# Mutational analysis of a 77-residue minibinder

The target is aminoacyl tRNA synthase complex-interacting multifunctional protein 1-like protein, from Eumetazoa.

Target sequence: MATEEKKALDVSLLDFRVGLIKEAKKHPDADSLYVEEVDVGEEKPRTVVSGLVKHIPLEEMQNRKVVLLCNLKPVKMRGILSEAMVMCASTEEKVEILEPPTDSVPGDRIVFEGFPGEPLPQLNPKKKIWEQLAPDLKTDGECIAKYKDVSMNVAGKGIVKAPTLTNVQIR

Starting binder sequence: SEEERNRSTIRELRDFIADTETPDNKAYAQAKLGAFLAEKAGDLRLAREYFRKAQDVVEHADDFSPQVRQEIEFLVA

Folding the sequences together gives this model.
């Protein structure tokens, strides 16, 4: 406990990476969920369950680059273990998957200037780290994904954007 | 009939909500009922009340999963 160091409560604790959805299917037991196999630069793809069926057509999920939050505790969602969360910009009516730079590849890390450091291997859900940081994750007036006033960036490749949604929560 | 099936679905979800003690299952069922009311029954006022109930559970649960929270939020969107 005393040797386990936690940095200040900021975005550097979150492990965002570029992923590539290799295959998406509707969840067999839940009509609002997709199950995706996502290459995130690891030895095996991750299985990810997302509530996107009503918002993104299945064909648009295939072979799509995404931003994954990779260090949440995995959770079973209607019987299938979800190993990450696909990051989206959303309003009360519309959900858009965040788009990494076109040159990004699976496993590229998202970094935030001014917030150096390594993310935790896995967040403790009881500490509610995501919940405390999420209010500061939004798109700006140019659809740029940001933590406070700092862009989500893939080093040497560019910034992460939503397709059209400005000034909305990322979740 | 479709109307009878809709009423049966609403009753089943209400019964599940009343019986479940797990926050994840309760919040999901409330959000599902809200979505069903909005899309099939056309009762947007009642749908909103169930969405609010689901969000309240998510916000107050001790170790609620962010992935399940996202599922619920996108279901209500």
């Amino acid at each position: 406990m005393a040797t386990e160091e936690k940095k200040a409560l900021d975005v550097s604790l979150l492990d965002f990476r570029v992923g590539l959805i290799k295959e998406a299917k509707k969840h067999p037991d839940a009509d609002s969920l997709y199950v995706e196999e996502v290459d995130v630069g690891e030895e095996k793809p991750r299985t990810v369950v997302s509530g996107l069926v009503k918002h993104i057509p299945l064909e648009e999920m295939q072979n799509r680059k995404v931003v994954l939050l990779c260090n949440l505790k995995p959770v079973k969602m209607r019987g299938i273990l979800s190993e990450a969360m696909v990051m989206c910009a959303s309003t009360e009516e519309k959900v858009e998957i965040l788009e990494p730079p076109t040159d990004s590849v699976p496993g590229d890390r998202i970094v935030f200037e001014g917030f150096p450091g390594e993310p935790l291997p896995q967040l403790n859900p009881k500490k509610k780290i995501w919940e405390q940081l999420a209010p500061d994750l939004k798109t700006d007036g140019e659809c740029i994904a940001k933590y406070k006033d700092v862009s989500m960036n893939v080093a040497g490749k560019g910034i992460v954007k939503a397709p059209t949604l400005t000034n909305v929560q990322i979740r | 009939s479709e109307e009878e099936r809709n009423r049966s679905t609403i009753r089943e979800l209400r019964d599940f909500i009343a019986d479940t003690e797990t926050p994840d299952n309760k919040a999901y069922a409330q959000a599902k009922l809200g979505a069903f009311l909005a899309e099939k029954a056309g009762d947007l006022r009642l749908a909103r009340e169930y969405f609010r109930k689901a969000q309240d559970v998510v916000e107050h649960a001790d170790d609620f999963s962010p992935q399940v929270r996202q599922e619920i939020e996108f279901l209500v969107a």

All structures and binding outcomes described here are computational predictions, and none comes from an experiment.

## 1. Candidate A77N

A77N is inferior to the starting design by the score. The binder's C-terminal alanine makes only glancing contact with target H55, T91, E92, E93 and V95, and with asparagine the complex cannot be modelled reliably. A polar amide may be a poor match for the surface around target V95. The starting design remains the current lead.

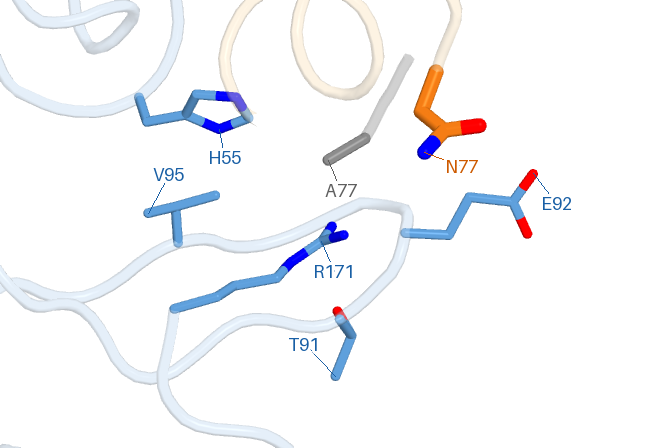
A77N beside target H55, T91, E92, V95 and R171, with the old side chain in gray, the new one in orange and target residues in blue. The close-ups each come from a single predicted structure, whose polar contacts are dashed; the discussion ignores those that don't recur across predictions.

## 2. Candidate D63S

With D63S, predicted affinity decreases sharply. D63 lies in the binder loop preceding helix 4 and rests against target P125, whereas the serine variant has no dependable binding geometry. Serine is shorter and uncharged, so it may support this loop less well, although no new contacts are available to test that inference. The mutation is discarded.

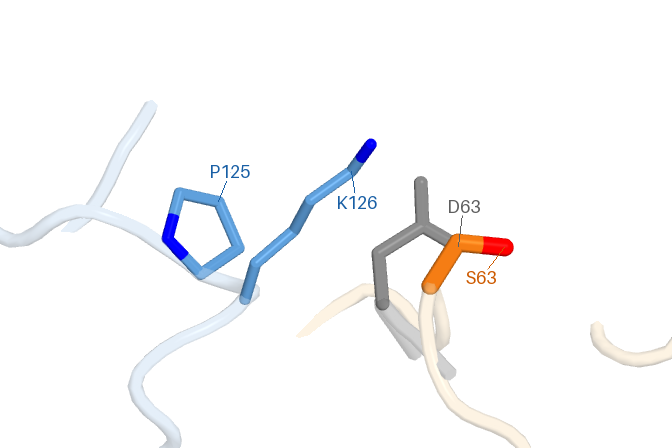
D63S laid onto the earlier design's pose, with target P125 and K126.

## 3. Candidate Y28R+F74Y

The pair Y28R+F74Y is inferior to the current lead by the score. Y28, in binder helix 2, lies against target R78. F74, in helix 4, nestles among target G51, L52, C88, V95 and R171, while its backbone hydrogen-bonds to target H55.

The double mutant cannot be placed with confidence. An arginine at position 28 could repel target R78, and a tyrosine at 74 could push a hydroxyl into a largely nonpolar pocket. These effects cannot be separated, and neither mutation is kept.

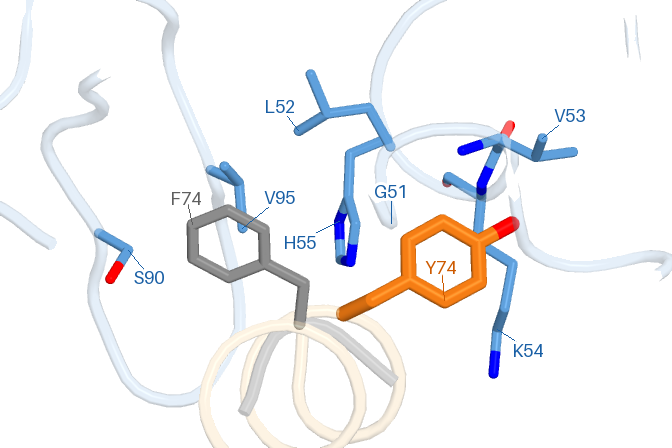
F74Y laid onto the earlier design's pose, with target G51, L52, V53, K54, H55, S90 and V95.

## 4. Candidate H60N

Predicted affinity increases with H60N. Neither histidine nor asparagine at this position in binder helix 3 makes a persistent contact with the target, so the contacts do not explain the gain. An indirect effect on the adjoining binder loop, where the A61 backbone hydrogen-bonds to target K128, is possible. This candidate becomes the current lead.

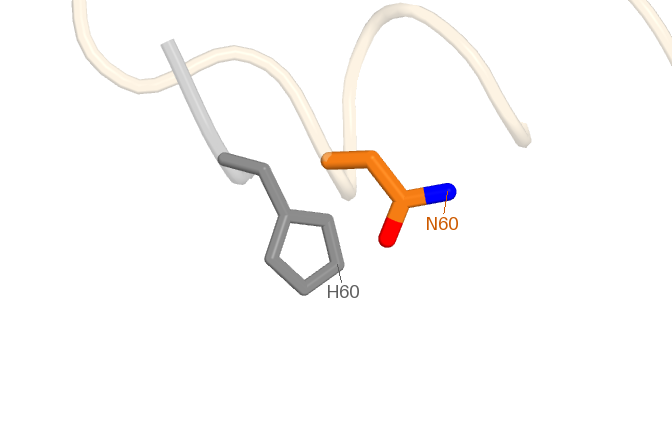
H60N, with no target residue close enough to be drawn.

## 5. Candidate D62F+Q70R

D62F+Q70R is far inferior by the score. In the current lead, the backbone of loop residue D62 hydrogen-bonds to target K128. Q70, in binder helix 4, fits against target M85 and R171 and hydrogen-bonds to the target backbone at V86 and R171.

No reliable complex emerges for the mutant. Arginine plausibly fails to reproduce the hydrogen bonds of the glutamine amide and brings positive charge close to target R171, but phenylalanine may also disturb the binder loop. Both mutations are dropped.

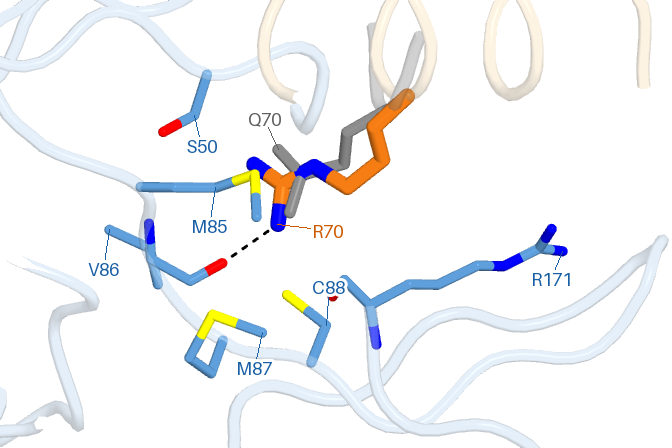
Q70R with target S50, M85, V86, M87, C88 and R171.

## 6. Candidate P66T

P66T produces a large decrease in predicted affinity. P66 sits at the start of binder helix 4, against a hydrophobic patch formed by target L72, M85 and W130. The threonine variant's placement is uncertain, but a hydroxyl group would be costly to bury on such a patch without a hydrogen-bonding partner. Proline is retained.

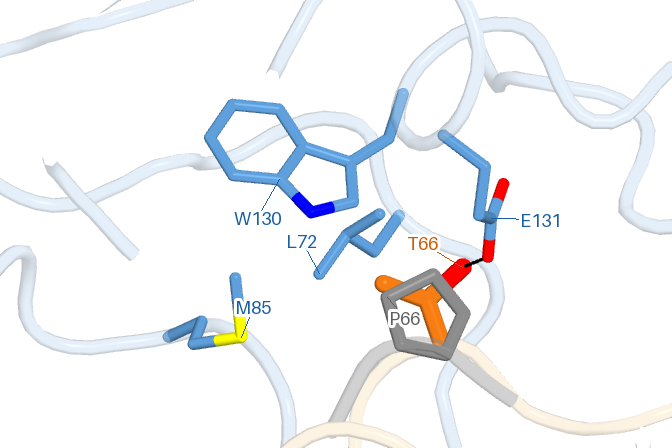
P66T with target L72, M85, W130 and E131.

## 7. Candidate E71W

E71W is far superior to the current lead by the score. The glutamate, in binder helix 4, contacts target L33 and M77 and forms a salt bridge with target R78. Tryptophan gives up the salt bridge but covers target L33, G51, M77 and R78 and hydrogen-bonds to target S32. Its indole probably suits this site by combining a broad nonpolar face with a hydrogen-bond donor.

Other contacts rearrange as well. Binder E12 now hydrogen-bonds to the backbone of target S32 and touches target D31, despite their like charges. Binder Y28 leaves target R78, binder K32 loses its salt bridge to target D31, and binder Q67 separates from target M77. E71W is carried forward alongside H60N.

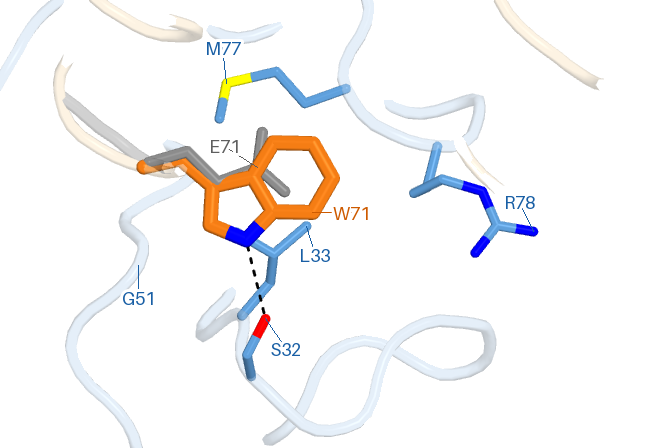
E71W with target S32, L33, G51, M77 and R78.

## 8. Candidate D15E

Predicted affinity decreases steeply with D15E. D15, in binder helix 1, only grazes target R78, and the longer glutamate finds no lasting partner. Binder Y28 returns to target R78, but binder E12 loses its contact with target D31 and its hydrogen bond to the target S32 backbone. The extra methylene may change how helix 1 sits on the target. The current lead keeps aspartate.

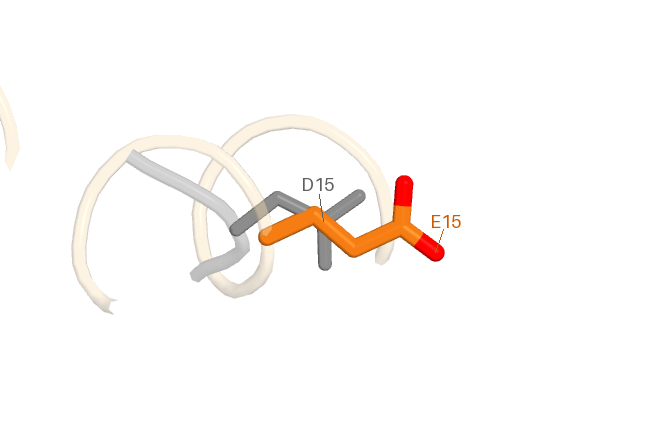
D15E with the old binder laid onto the new pose and no target residue near enough to be drawn.

## 9. Candidate K53I+A77M

With K53I+A77M, predicted affinity increases. Position 53, in binder helix 3, has no stable target contact before or after mutation. Binder A77 offers a backbone hydrogen bond to target K54, whereas the methionine that replaces it lies along target H55, E92, E93, K94 and V95. Binder F74 meanwhile loses contact with target G51.

A long, flexible nonpolar side chain plausibly covers surface that alanine cannot reach, although a contribution from K53I cannot be excluded. Both mutations enter the current lead.

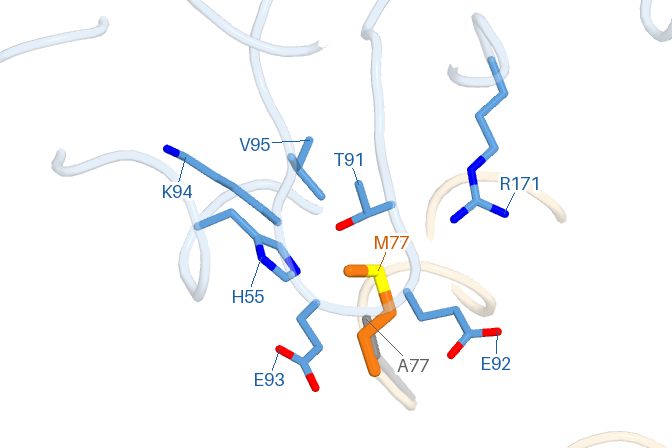
A77M with target H55, T91, E92, E93, K94, V95 and R171.

## 10. Candidate D15E on the updated lead

D15E, now made in the presence of K53I+A77M, is again far inferior by the score. This time the glutamate forms a salt bridge with target R78, which the aspartate only brushes, but binder F16 loses its packing against that same arginine. In both backgrounds, lengthening residue 15 costs a nearby helix 1 contact, suggesting that the fit of the helix matters more than an added charge pair. The mutation is not adopted.

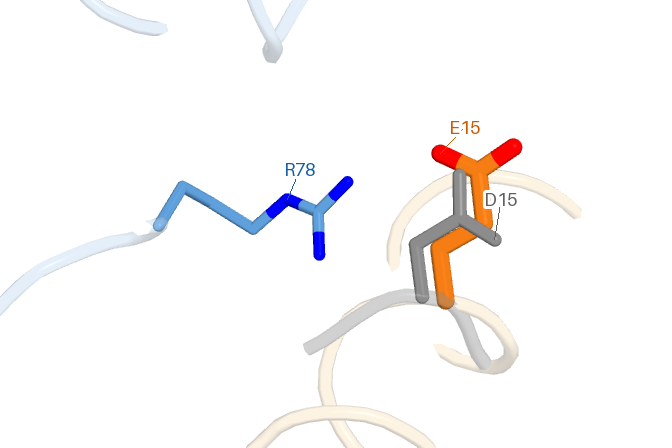
D15E with target R78.

## 11. Candidate L37I

L37I is superior by the score. Neither isomer at this position in binder helix 2 engages the target consistently, but binder E73 gains packing against target R171. The altered branching might adjust how the binder's helices fit together, though any link to that contact is indirect. The candidate becomes the current lead.

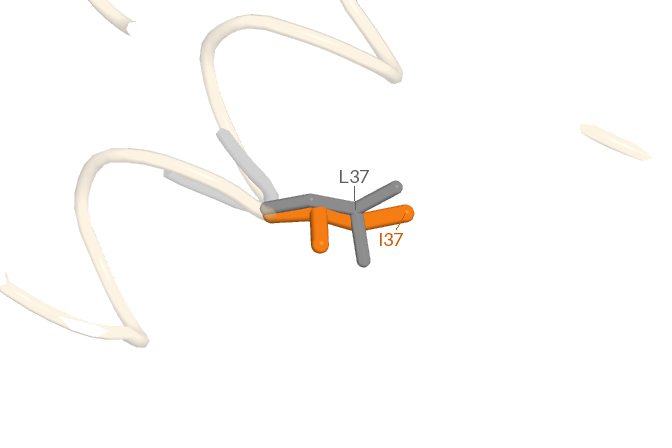
L37I, with no target residue within drawing range.

## 12. Candidate N60V

N60V leaves predicted affinity essentially unchanged. At the end of binder helix 3, asparagine and valine both make only marginal contact with target K128. The position therefore appears not to need a polar side chain, consistent with an indirect origin for the gain from H60N. The current lead retains N60.

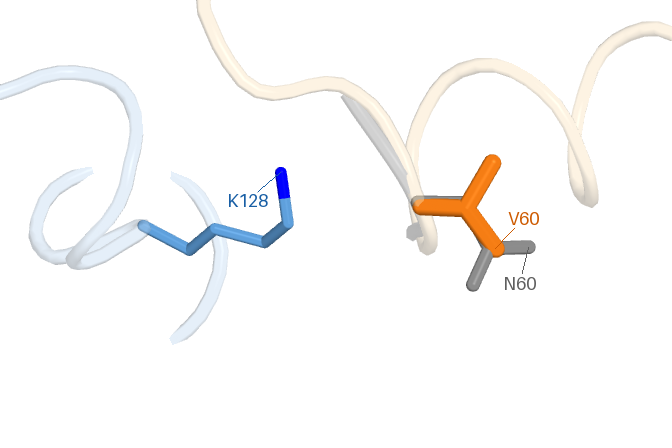
N60V with target K128.

## 13. Candidate P66V

By the score, P66V is comparable to the current lead. Valine preserves the contacts of proline with target L72, M85 and W130. It resembles threonine in shape but has a methyl in place of the hydroxyl, which points to polarity as the problem with P66T, although that mutation was made in an earlier background. P66 stays.

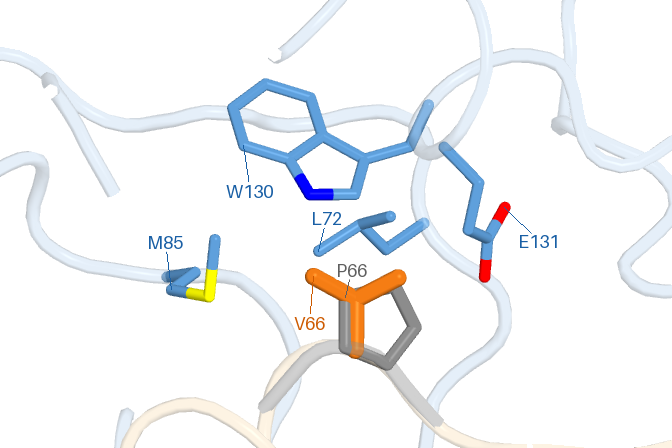
P66V with target L72, M85, W130 and E131.

## 14. Candidate P66A

Predicted affinity also holds steady with P66A. Even the alanine methyl reaches target L72, M85 and W130. A small nonpolar residue seems sufficient here, with no special requirement for the proline ring. The current lead is unchanged.

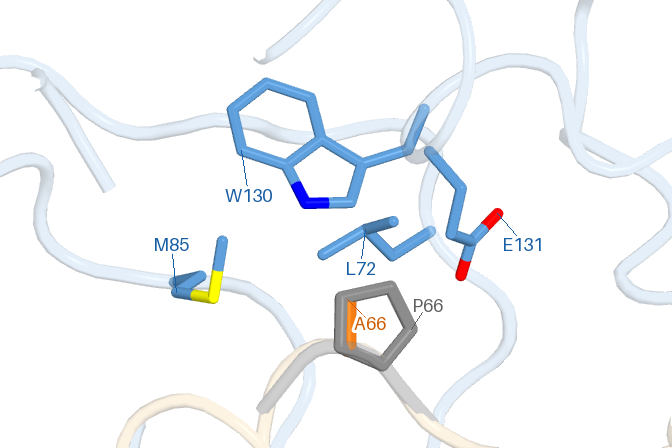
P66A with target L72, M85, W130 and E131.

## 15. Candidate F64Q

F64Q causes a large decrease in predicted affinity. Both side chains at this binder loop position only skim target P125 and E131, so the interface contacts do not account for the loss. The aromatic ring may instead stabilize the binder's own structure ahead of helix 4. Phenylalanine is kept.

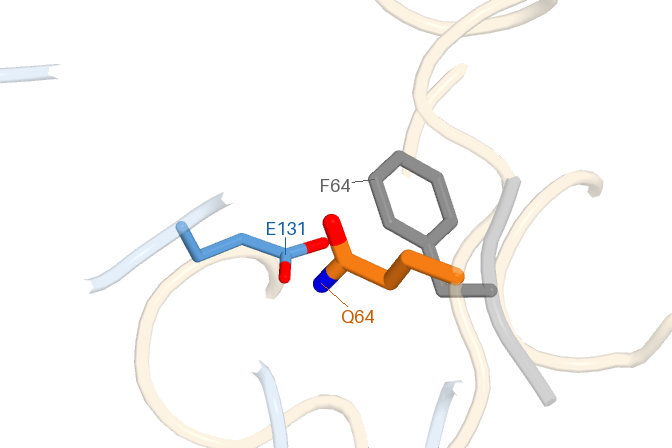
F64Q with target E131.

## 16. Candidate A61G+M77P

A61G+M77P is far inferior by the score. Glycine at binder loop position 61 no longer makes the backbone hydrogen bond to target K128, and the C-terminal proline loses the methionine's contacts with target H55, E92, E93, K94 and V95. The binder also shifts on the target. Its E12 leaves target D31 and S32, while its E49 meets target A30 and hydrogen-bonds to the backbone of target D31, close to that residue's like charge.

Glycine may loosen the loop and proline may constrain the terminus, but their separate effects are unknown. Neither is carried forward.

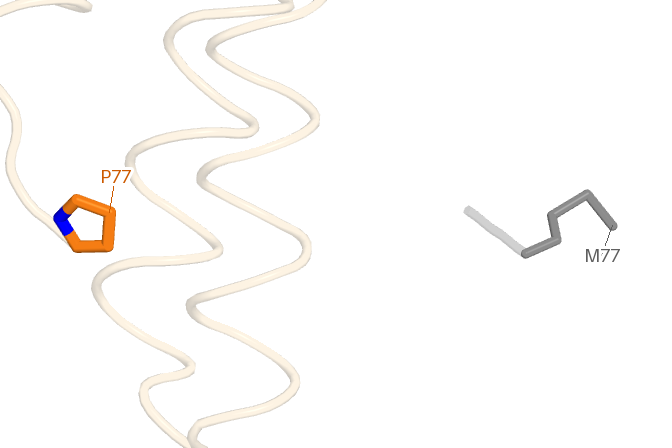
M77P with the old binder laid onto the new pose and no target residue close enough to be drawn.

## 17. Candidate W71L

With W71L, predicted affinity decreases greatly. Leucine still touches target L33 and M77 but lacks the tryptophan's contacts with target G51 and R78 and its hydrogen bond to target S32. Binder D62 also loses a backbone-to-backbone hydrogen bond with target K126, and binder F74 no longer packs against target H55 and S90. Hydrophobicity alone thus seems insufficient at position 71, where the reach and polar NH of the indole probably matter. W71 is retained.

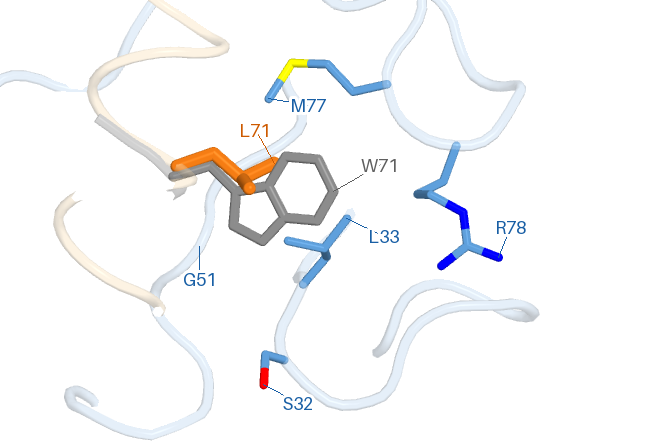
W71L with target S32, L33, G51, M77 and R78.

## 18. Candidate D63H

D63H is about equal to the current lead by the score. Binder D63 now forms a salt bridge with target K73, whereas histidine only lightly contacts target K73, P125 and K126. The salt bridge appears dispensable, so loss of charge alone is unlikely to explain the earlier D63S result, which may reflect side-chain size or the different background. Aspartate remains in place.

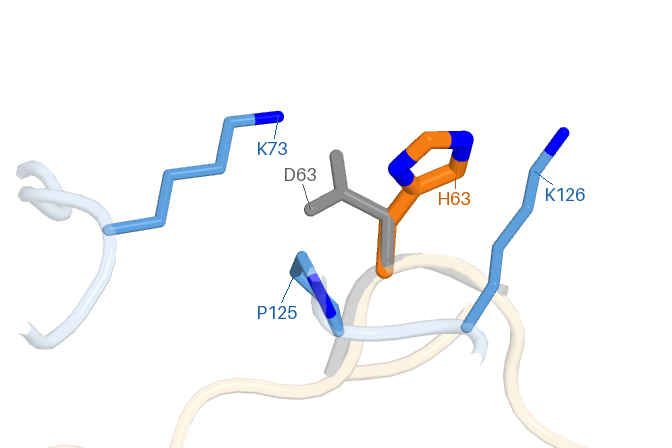
D63H with target K73, P125 and K126.

## Final design and interface preferences

The best design overall is candidate 11, which carries L37I+K53I+H60N+E71W+A77M. It is far superior to the starting design by the score, and its interface is predicted with confidence.

Final binder sequence: SEEERNRSTIRELRDFIADTETPDNKAYAQAKLGAFIAEKAGDLRLAREYFRIAQDVVENADDFSPQVRQWIEFLVM

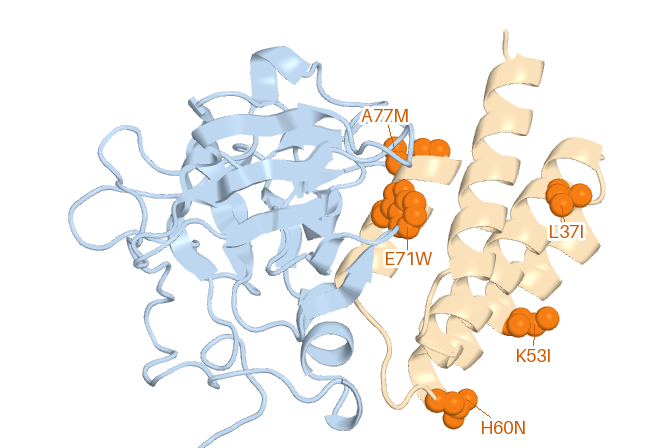
The whole final complex, with the target in pale blue, the binder in pale orange and side chains that differ from the start as orange spheres.

The predictions favor an interface built around binder helix 4. Position 71 prefers tryptophan, which spans target L33, G51, M77 and R78 and hydrogen-bonds to target S32. Position 66 accepts proline, valine or alanine against target L72, M85 and W130. Binder F74 fills the pocket lined by target L52, H55, C88, S90, V95 and R171. The amides of binder Q67 and Q70 hydrogen-bond to the target backbone, and binder E73 pairs with target R171.

Around this helix, the modelled interface is extended by a C-terminal methionine, favored together with K53I, and by backbone hydrogen bonds from binder A61 and D62 to target K128 and K126. In the final model, binder D15, F16 and D19 gather around target R78, with both aspartates forming salt bridges. Binder I37, N60 and F64 show that positions with little or no target contact also influence predicted affinity.

The predictions disfavor glutamate at binder position 15, glutamine at 64 and leucine at 71, as well as serine at 63, threonine at 66 and asparagine at 77 in the earlier backgrounds. They also disfavor Y28R+F74Y, D62F+Q70R and A61G+M77P, each of which is assessed only as a pair.